Side-chain fit between a minibinder and a bacterial SRPBCC family protein

A largely nonpolar protein surface offers few hydrogen bonds or charge pairs with which to orient a partner. This is the problem posed by the site on a bacterial SRPBCC family protein considered here, where a helix and its neighbouring loops and strands present aliphatic and methionine side chains among a few polar ones.

The target sequence is: MHRREAFVAKVQKTITIAAPVEKVFAFMLEPSNLPEVWPSMVEVKDVQRQPNGGYNFSWVYKMAGMRIDGASETTEHVLNKRVVTRSTKGIQSRFVWTYQPEGAGTRVTVEVEYTVPVPVLGKIAEAVIVKQNEHEAEILLANLKARMEG

The starting design, a helical minibinder of 81 residues, is: ENYHFLPEYQAGVDEMERIAEAHFTPEERPILKRVFDRLLYALQRGQFTADMFDALNDREFRLFHAAIVLLAFVAEAEARQ

A model of the two together, with the target as the first chain:
């Protein structure tokens, strides 16, 4: 009995924000704040604090006019440095947020991994996912910068 | 249109059909099938490039993008349980 093979599509983007790392980190850690900066993340609900300092939460993601329900959990939390979340409902996705002090500001990197369970479709999926999610990540990071600096 | 797919590519066709039946309307399914089969056949022939997306109209690309995301989100959850 064989599980389906998987293909991983990855996107990475970085921005520098003129705000202290503690402020930027605290804002992004709280799942209820995500819709303010992440246009496709329409709704966050059922937010529950974890012992590791992170959260379990449910979300609604809007894409191509569709509302997609999902849920995520924090799997790694290092105060003011790193947060990793993974989806627990729907397809496996994993977000890695890293924060590095840079002068009086913060360098923020987001890495996103999506698992595509059919490898031949994964090559096609990667081309689309990378292109679309790079644009979305740029918008998300730009909105975060504006929110933190203003 | 009936392309001949090798087994690993036919598995991709079958999974796309499952996603289309579960999440797309009867009017949308034929559009999605034509797009995916064409792109997948190009991949099988070693001729797929991302430039091929430029030949899709807005509706075709929107449906294709949604199907890819649903494939990534929905199919993985089913495989886990």
């Amino acid at each position: 009995m064989h599980r389906r093979e998987a293909f991983v599509a990855k996107v990475q983007k970085t921005i520098t924000i003129a705000a202290p790392v503690e402020k930027v980190f605290a804002f992004m850690l709280e799942p209820s704040n995500l819709p303010e900066v992440w246009p496709s993340m329409v709704e966050v609900k059922d937010v529950q604090r974890q012992p590791n300092g992170g959260y379990n939460f449910s979300w609604v993601y809007k894409m191509a006019g569709m509302r997609i329900d999902g849920a995520s959990e924090t799997t790694e939390h290092v105060l003011n440095k790193r947060v990793v979340t993974r989806s627990t409902k729907g397809i496996q996705s994993r977000f890695v947020w890293t924060y590095q002090p840079e002068g009086a500001g913060t360098r923020v990197t987001v890495e996103v991994e999506y698992t595509v369970p059919v490898p031949v479709l994964g090559k096609i999926a990667e081309a689309v996912i990378v292109k679309q999610n790079e644009h979305e990540a740029e918008i998300l990071l730009a909105n975060l910068k504006a929110r933190m600096e203003g | 249109e009936n392309y001949h797919f090798l087994p690993e590519y036919q598995a991709g066709v079958d999974e796309m059909e499952r996603i289309a039946e579960a999440h797309f309307t009867p009017e949308e399914r034929p559009i999605l099938k034509r797009v995916f089969d064409r792109l997948l056949y190009a991949l099988q022939r070693g001729q797929f490039t991302a430039d091929m997306f430029d030949a899709l109209n807005d509706r075709e690309f929107r449906l294709f993008h949604a199907a890819i995301v649903l494939l990534a989100f929905v199919a993985e959850a089913e495989a886990r349980q």

All structures and effects on binding are computed estimates, and none has been tested by experiment. Every mutation is made in the binder, and each mutant is compared with the parent sequence, meaning the best design up to that point.

G12A leaves the ranking essentially unchanged. Gly12, in the binder's first helix, only grazes target Val120 and Leu121, whereas alanine rests its methyl group against Leu121. This small addition of nonpolar contact brings no evident advantage, and glycine stays.

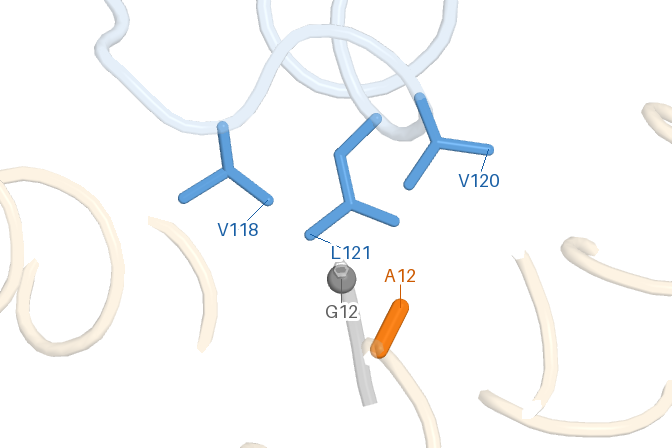
G12A is shown with the old side chain in gray, the new one in orange, and target Val118, Val120 and Leu121 in blue. The close-ups each come from a single predicted structure, whose polar contacts are dashed; the discussion ignores those that don't recur across predictions.

L70N, in the fourth helix, is also neutral by the model. Leucine and asparagine both lie against target Met66, which suggests that this contact does not require a hydrophobic side chain. The parent sequence keeps leucine.

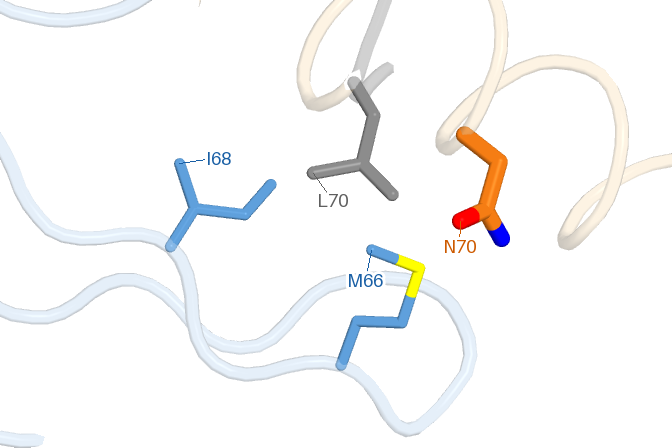
L70N appears beside target Met66 and Ile68.

The I68V mutant ranks about level with the parent sequence. In the binder's fourth helix, Ile68 contacts target Ala125, while the shorter valine meets Ala125, Val128 and Ile129; binder Glu76 also reaches target Gly90. Either branched side chain appears to fit, and the mutation is not retained.

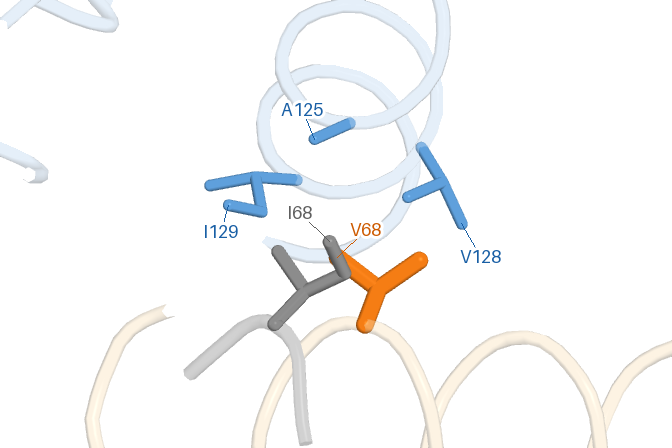
I68V is drawn with target Ala125, Val128 and Ile129.

E8K gives a predicted gain and enters the parent sequence. Both glutamate and lysine at this first-helix position merely brush target Val120, although binder Glu76 gains contact with target Gly90. That same contact accompanied the neutral I68V mutation, so the contacts do not explain why the charge reversal is favored.

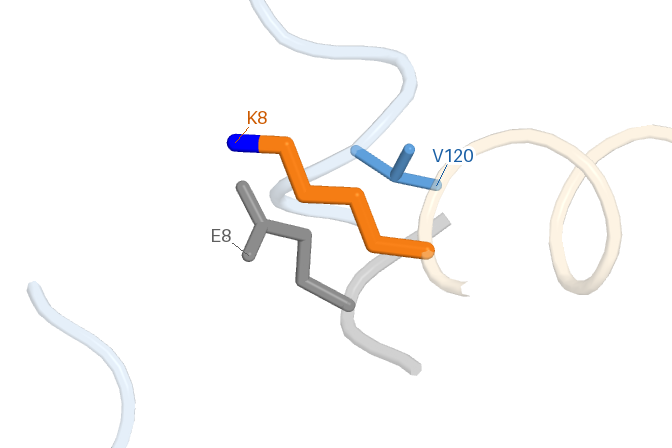
E8K is shown near target Val120.

With H65I, the modelled interface deteriorates sharply. His65, on the binder's fourth helix, sits against target Ala64, Val128 and Gln132. Isoleucine keeps the latter two and exchanges Ala64 for target Met63. With so much contact preserved, the loss may reflect the flat shape or polarity of histidine, which could suit a position beside glutamine better than a branched hydrocarbon does.

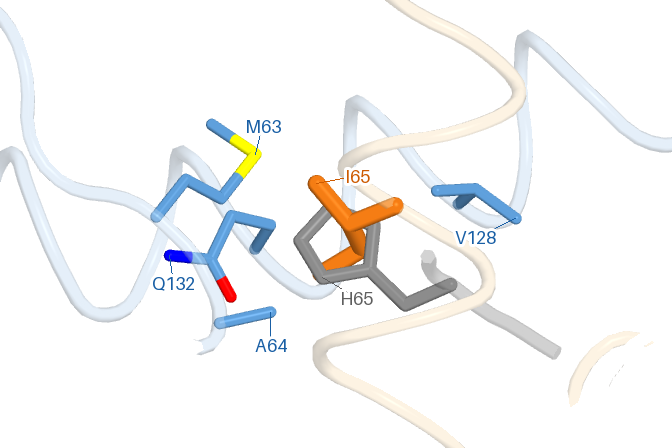
H65I is drawn among target Met63, Ala64, Val128 and Gln132.

F64L ranks higher and is carried forward. Phenylalanine at this fourth-helix position touches target Ile124 and Val128, whereas leucine touches only Val128. A smaller aliphatic side chain may settle more easily against the target helix, even though it reaches less of it.

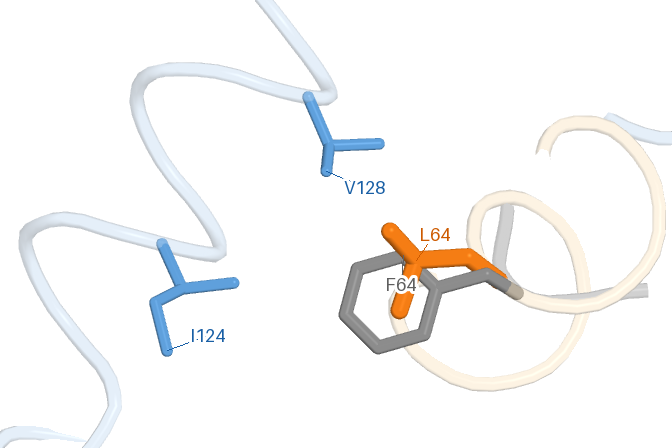
F64L appears with target Ile124 and Val128.

F48Y is expected to hurt binding. From a binder loop, Phe48 lies closely against target Lys123, Ile124 and Ala127, but tyrosine only skims them. The added hydroxyl plausibly displaces the ring, and a new contact between binder Leu39 and target Ile124 does not make up the difference.

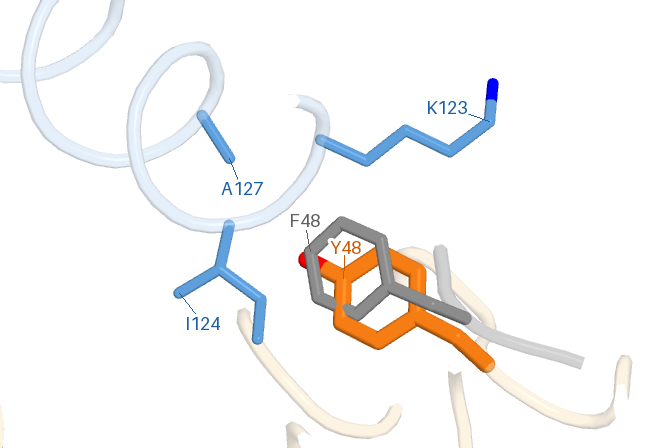
F48Y is shown alongside target Lys123, Ile124 and Ala127.

A50W, in the third helix, produces a predicted loss. Alanine scarcely reaches target Ala127, while tryptophan covers both Ala127 and Val130. Elsewhere, binder Leu39 and Phe53 gain target Ile124, but Phe53 loses target Lys131 and binder Ile68 loses target Val128. The bulky indole seems to win its contacts by disturbing the surrounding fit.

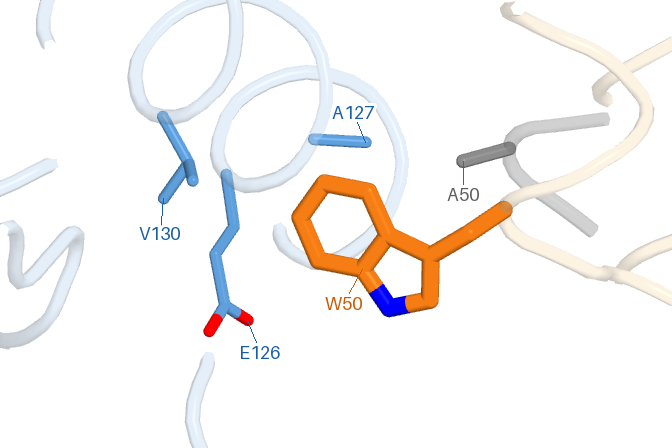
A50W is drawn with target Glu126, Ala127 and Val130.

The F61E mutant is less likely to bind, by the model. Phe61 of the binder's fourth helix rests on target Val128 and Lys131. Glutamate forms a salt bridge with the lysine but gives up the valine, suggesting that the charge pair is worth less here than the ring's nonpolar coverage.

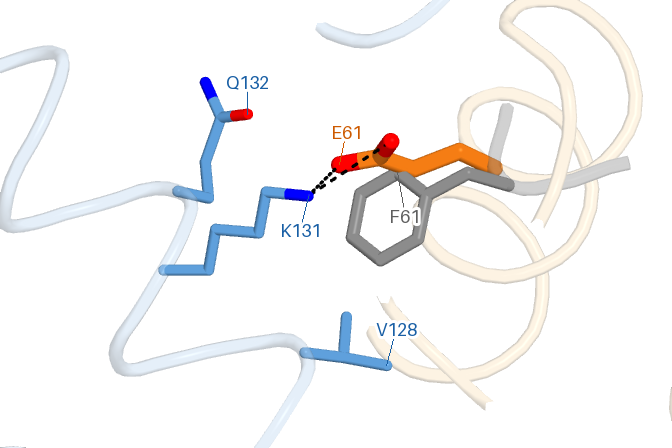
F61E appears beside target Val128, Lys131 and Gln132.

Together, L43M, F53N and L64Y cause a large predicted loss. In the parent sequence, binder Leu43 contacts target Lys123 and Ile124, binder Phe53 contacts target Ala127, Val128 and Lys131, and binder Leu64 contacts target Val128. The mutant cannot be placed reliably on the target, so its contacts are unknown. Altering the second, third and fourth helices at once may undermine their shared hold on the target helix, but no single mutation can be blamed.

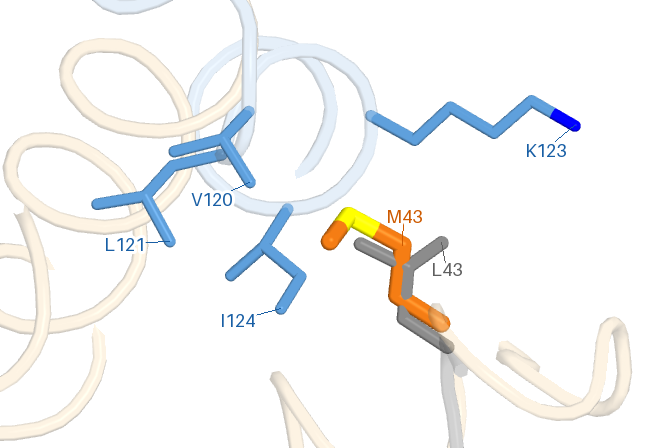
L43M is shown with the mutant laid onto the earlier design's pose, near target Val120, Leu121, Lys123 and Ile124.

F53V improves the modelled interface greatly and joins the parent sequence. Valine keeps this third-helix position against target Ala127 and Val128 while releasing Lys131, and binder Leu39 gains target Ile124. As with F64L, a compact aliphatic group may let the binder seat itself better than an aromatic ring allows. The Leu39 contact is unlikely to be the whole reason, since it also appeared in lower-ranked mutants.

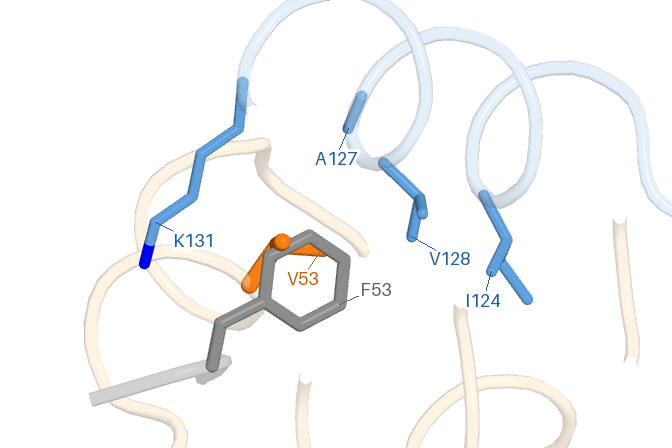
F53V is drawn with target Ile124, Ala127, Val128 and Lys131.

L70Y makes no appreciable difference to the ranking and is not kept. Tyrosine meets target Met66 as leucine does, while binder Leu71 loses target Leu121. Taken with L70N, this suggests that binder position 70 tolerates a range of sizes and polarities.

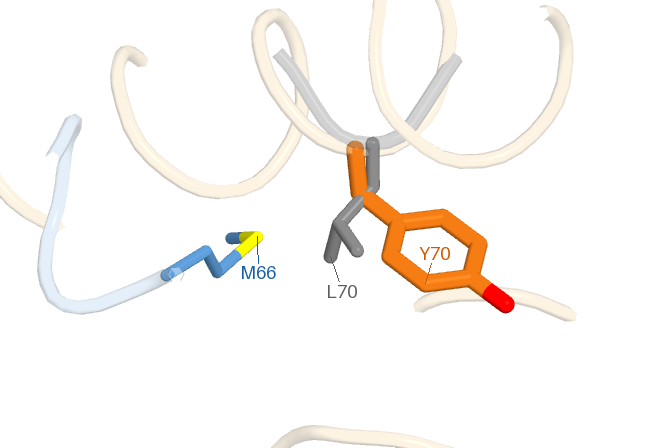
L70Y appears next to target Met66.

The L56Q mutant ranks far lower. Neither residue at this binder loop position has a persistent contact with the target, yet the pose shifts. Binder Phe36 loses target Leu121, and binder Leu39 and Leu40 lose target Ile124; binder Ile19, Leu43 and Phe48 newly meet target Met66, Val120 and Leu121, respectively. Leucine may therefore support the binder's own fold, positioning the interface indirectly in a way that polar glutamine cannot.

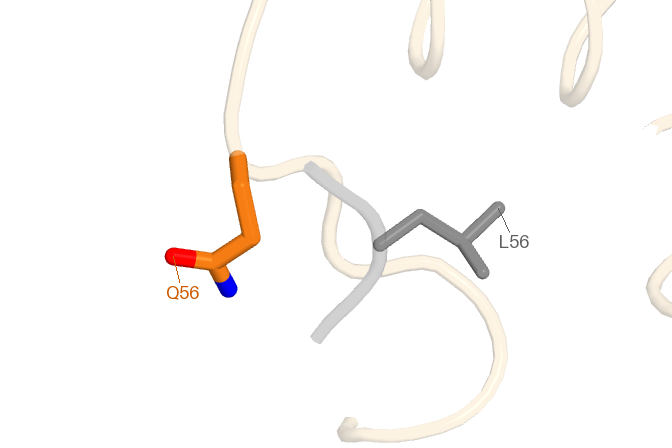
L56Q is shown with the old binder laid onto the new pose and no target residue close enough to draw.

L64Y on its own yields a predicted loss. Tyrosine contacts target Ile124 in place of leucine's partner, Val128. Among other rearrangements, binder Leu40 and Leu71 lose target Ile124 and Leu121, respectively, while binder Asp54 gains a salt bridge to target Lys131. Both aromatic residues examined at binder position 64 thus rank below leucine, consistent with limited room.

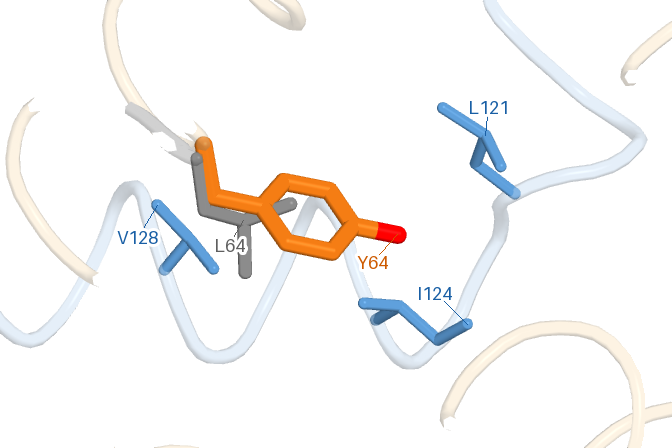
L64Y is drawn with target Leu121, Ile124 and Val128.

L43F makes binding less likely, according to the model. Leucine in the binder's second helix spans target Lys123 and Ile124, but phenylalanine retains only Lys123. The rigid ring presumably cannot follow the surface as the branched chain does.

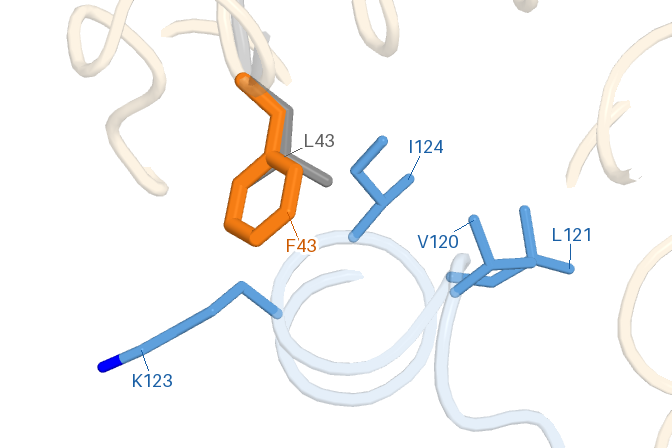
L43F appears near target Val120, Leu121, Lys123 and Ile124.

The combination of L40V, D54T and A66K is expected to help, and all three pass into the parent sequence. In the second helix, binder position 40 moves from target Ile124 to Leu121. Position 54 in the third helix remains in only glancing contact with target Lys131, as does position 66 in the fourth with target Ala64 and Met66. Binder Leu71 trades target Leu121 for Val118, and binder Phe73 gains target Pro117. Repacking along this target loop could account for the gain, but the mutations' contributions cannot be separated.

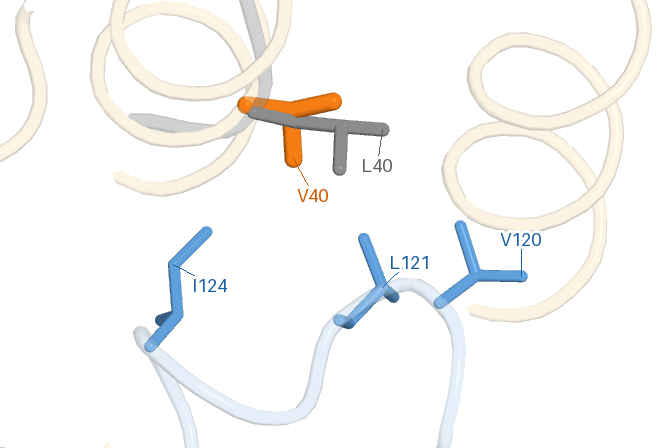
L40V is shown with target Val120, Leu121 and Ile124.

F73K ranks lower. On the binder's fourth helix, Phe73 lies among target Met63, Ile91, Pro117 and Ile129, whereas lysine contacts only target Ile68. Binder Ile68 and Val69 also lose target Ile129 and Ala64, respectively. A flexible, charged chain appears to be a poor substitute for a ring in this nonpolar cluster.

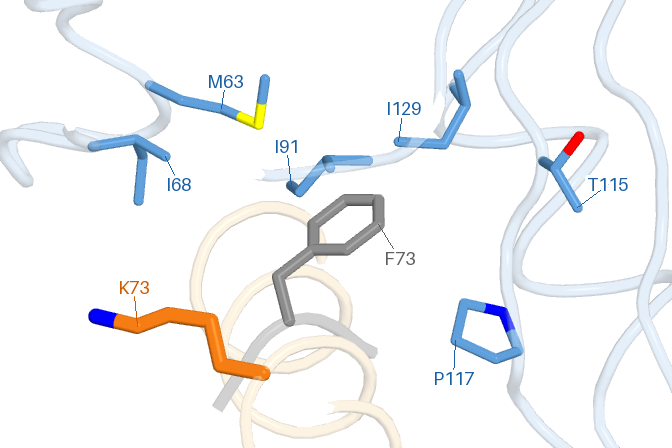
F73K is drawn among target Met63, Ile68, Ile91, Thr115, Pro117 and Ile129.

The modelled interface deteriorates with V40E. Valine rests against target Leu121, while glutamate only grazes target Ile124, and binder Phe73 loses target Pro117. These aliphatic neighbours offer a carboxylate no polar partner, which probably discourages close approach.

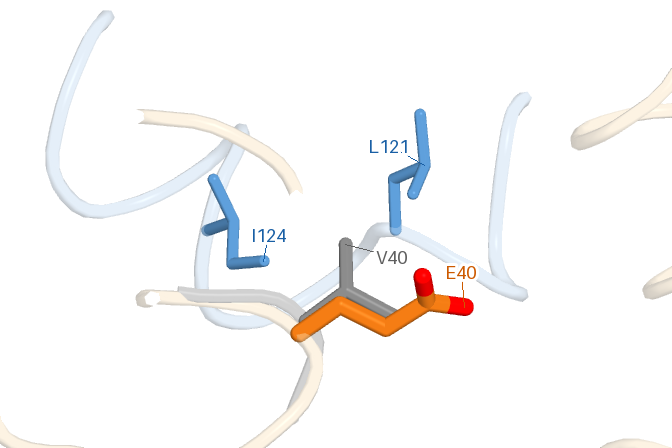
V40E appears beside target Leu121 and Ile124.

The mutant combining L39A, L70E and E76M shows a predicted loss. Binder position 39, in the second helix, still touches target Ile124, and position 70 still touches target Met66, while position 76, in the fourth helix, moves from target Gly90 to Ile91. Binder Ala75 gains target Pro117 as binder Phe73 loses both Pro117 and target Met63. Poorer seating of that ring may contribute, although the responsible mutation is not isolated.

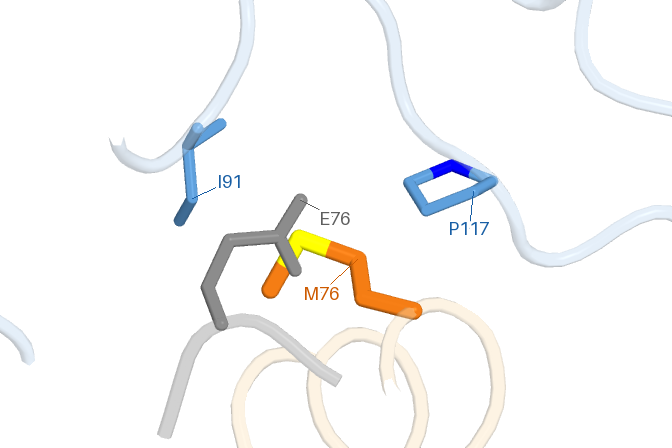
E76M is shown with the old binder laid onto the new pose, near target Ile91 and Pro117.

The best design overall carries E8K, L40V, F53V, D54T, F64L and A66K. It ranks far higher than the starting design, and its interface is predicted with confidence.

Its sequence is: ENYHFLPKYQAGVDEMERIAEAHFTPEERPILKRVFDRLVYALQRGQFTADMVTALNDREFRLLHKAIVLLAFVAEAEARQ

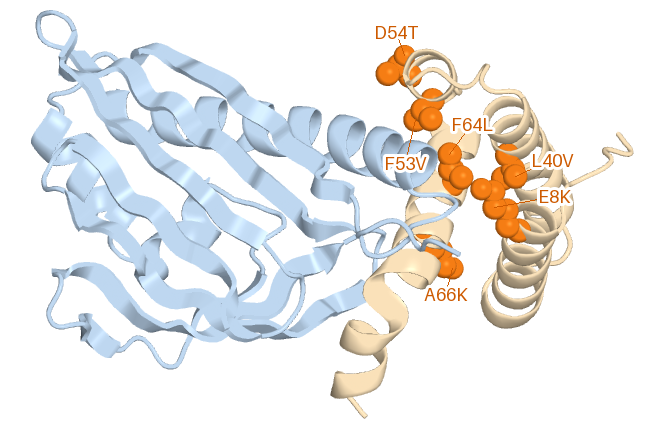
The whole final complex is shown with the target in pale blue, the binder in pale orange, and side chains that differ from the start as orange spheres.

The predictions favor a binder that lines the target's helix and adjacent loop with nonpolar side chains of closely matched size. Aliphatic residues suit binder positions 43, 53 and 64, where leucine, valine and leucine together cover target Ile124, Ala127 and Val128, while binder Val40 meets target Leu121 and either isoleucine or valine serves at binder position 68. Phenylalanine is preferred over the alternatives examined at binder positions 48 and 61, along the target helix, and at 73, in the cluster around target Ile91 and Pro117. The model also favors keeping binder His65 beside target Gln132 and binder Leu56 away from direct contact, whereas position 70 is permissive. By these predictions, the changes to avoid are aromatic bulk at binder positions 43, 50, 53 and 64, a hydroxyl on the ring at 48, and charged replacements for the nonpolar contacts at 40, 61 and 73, even where a salt bridge can form.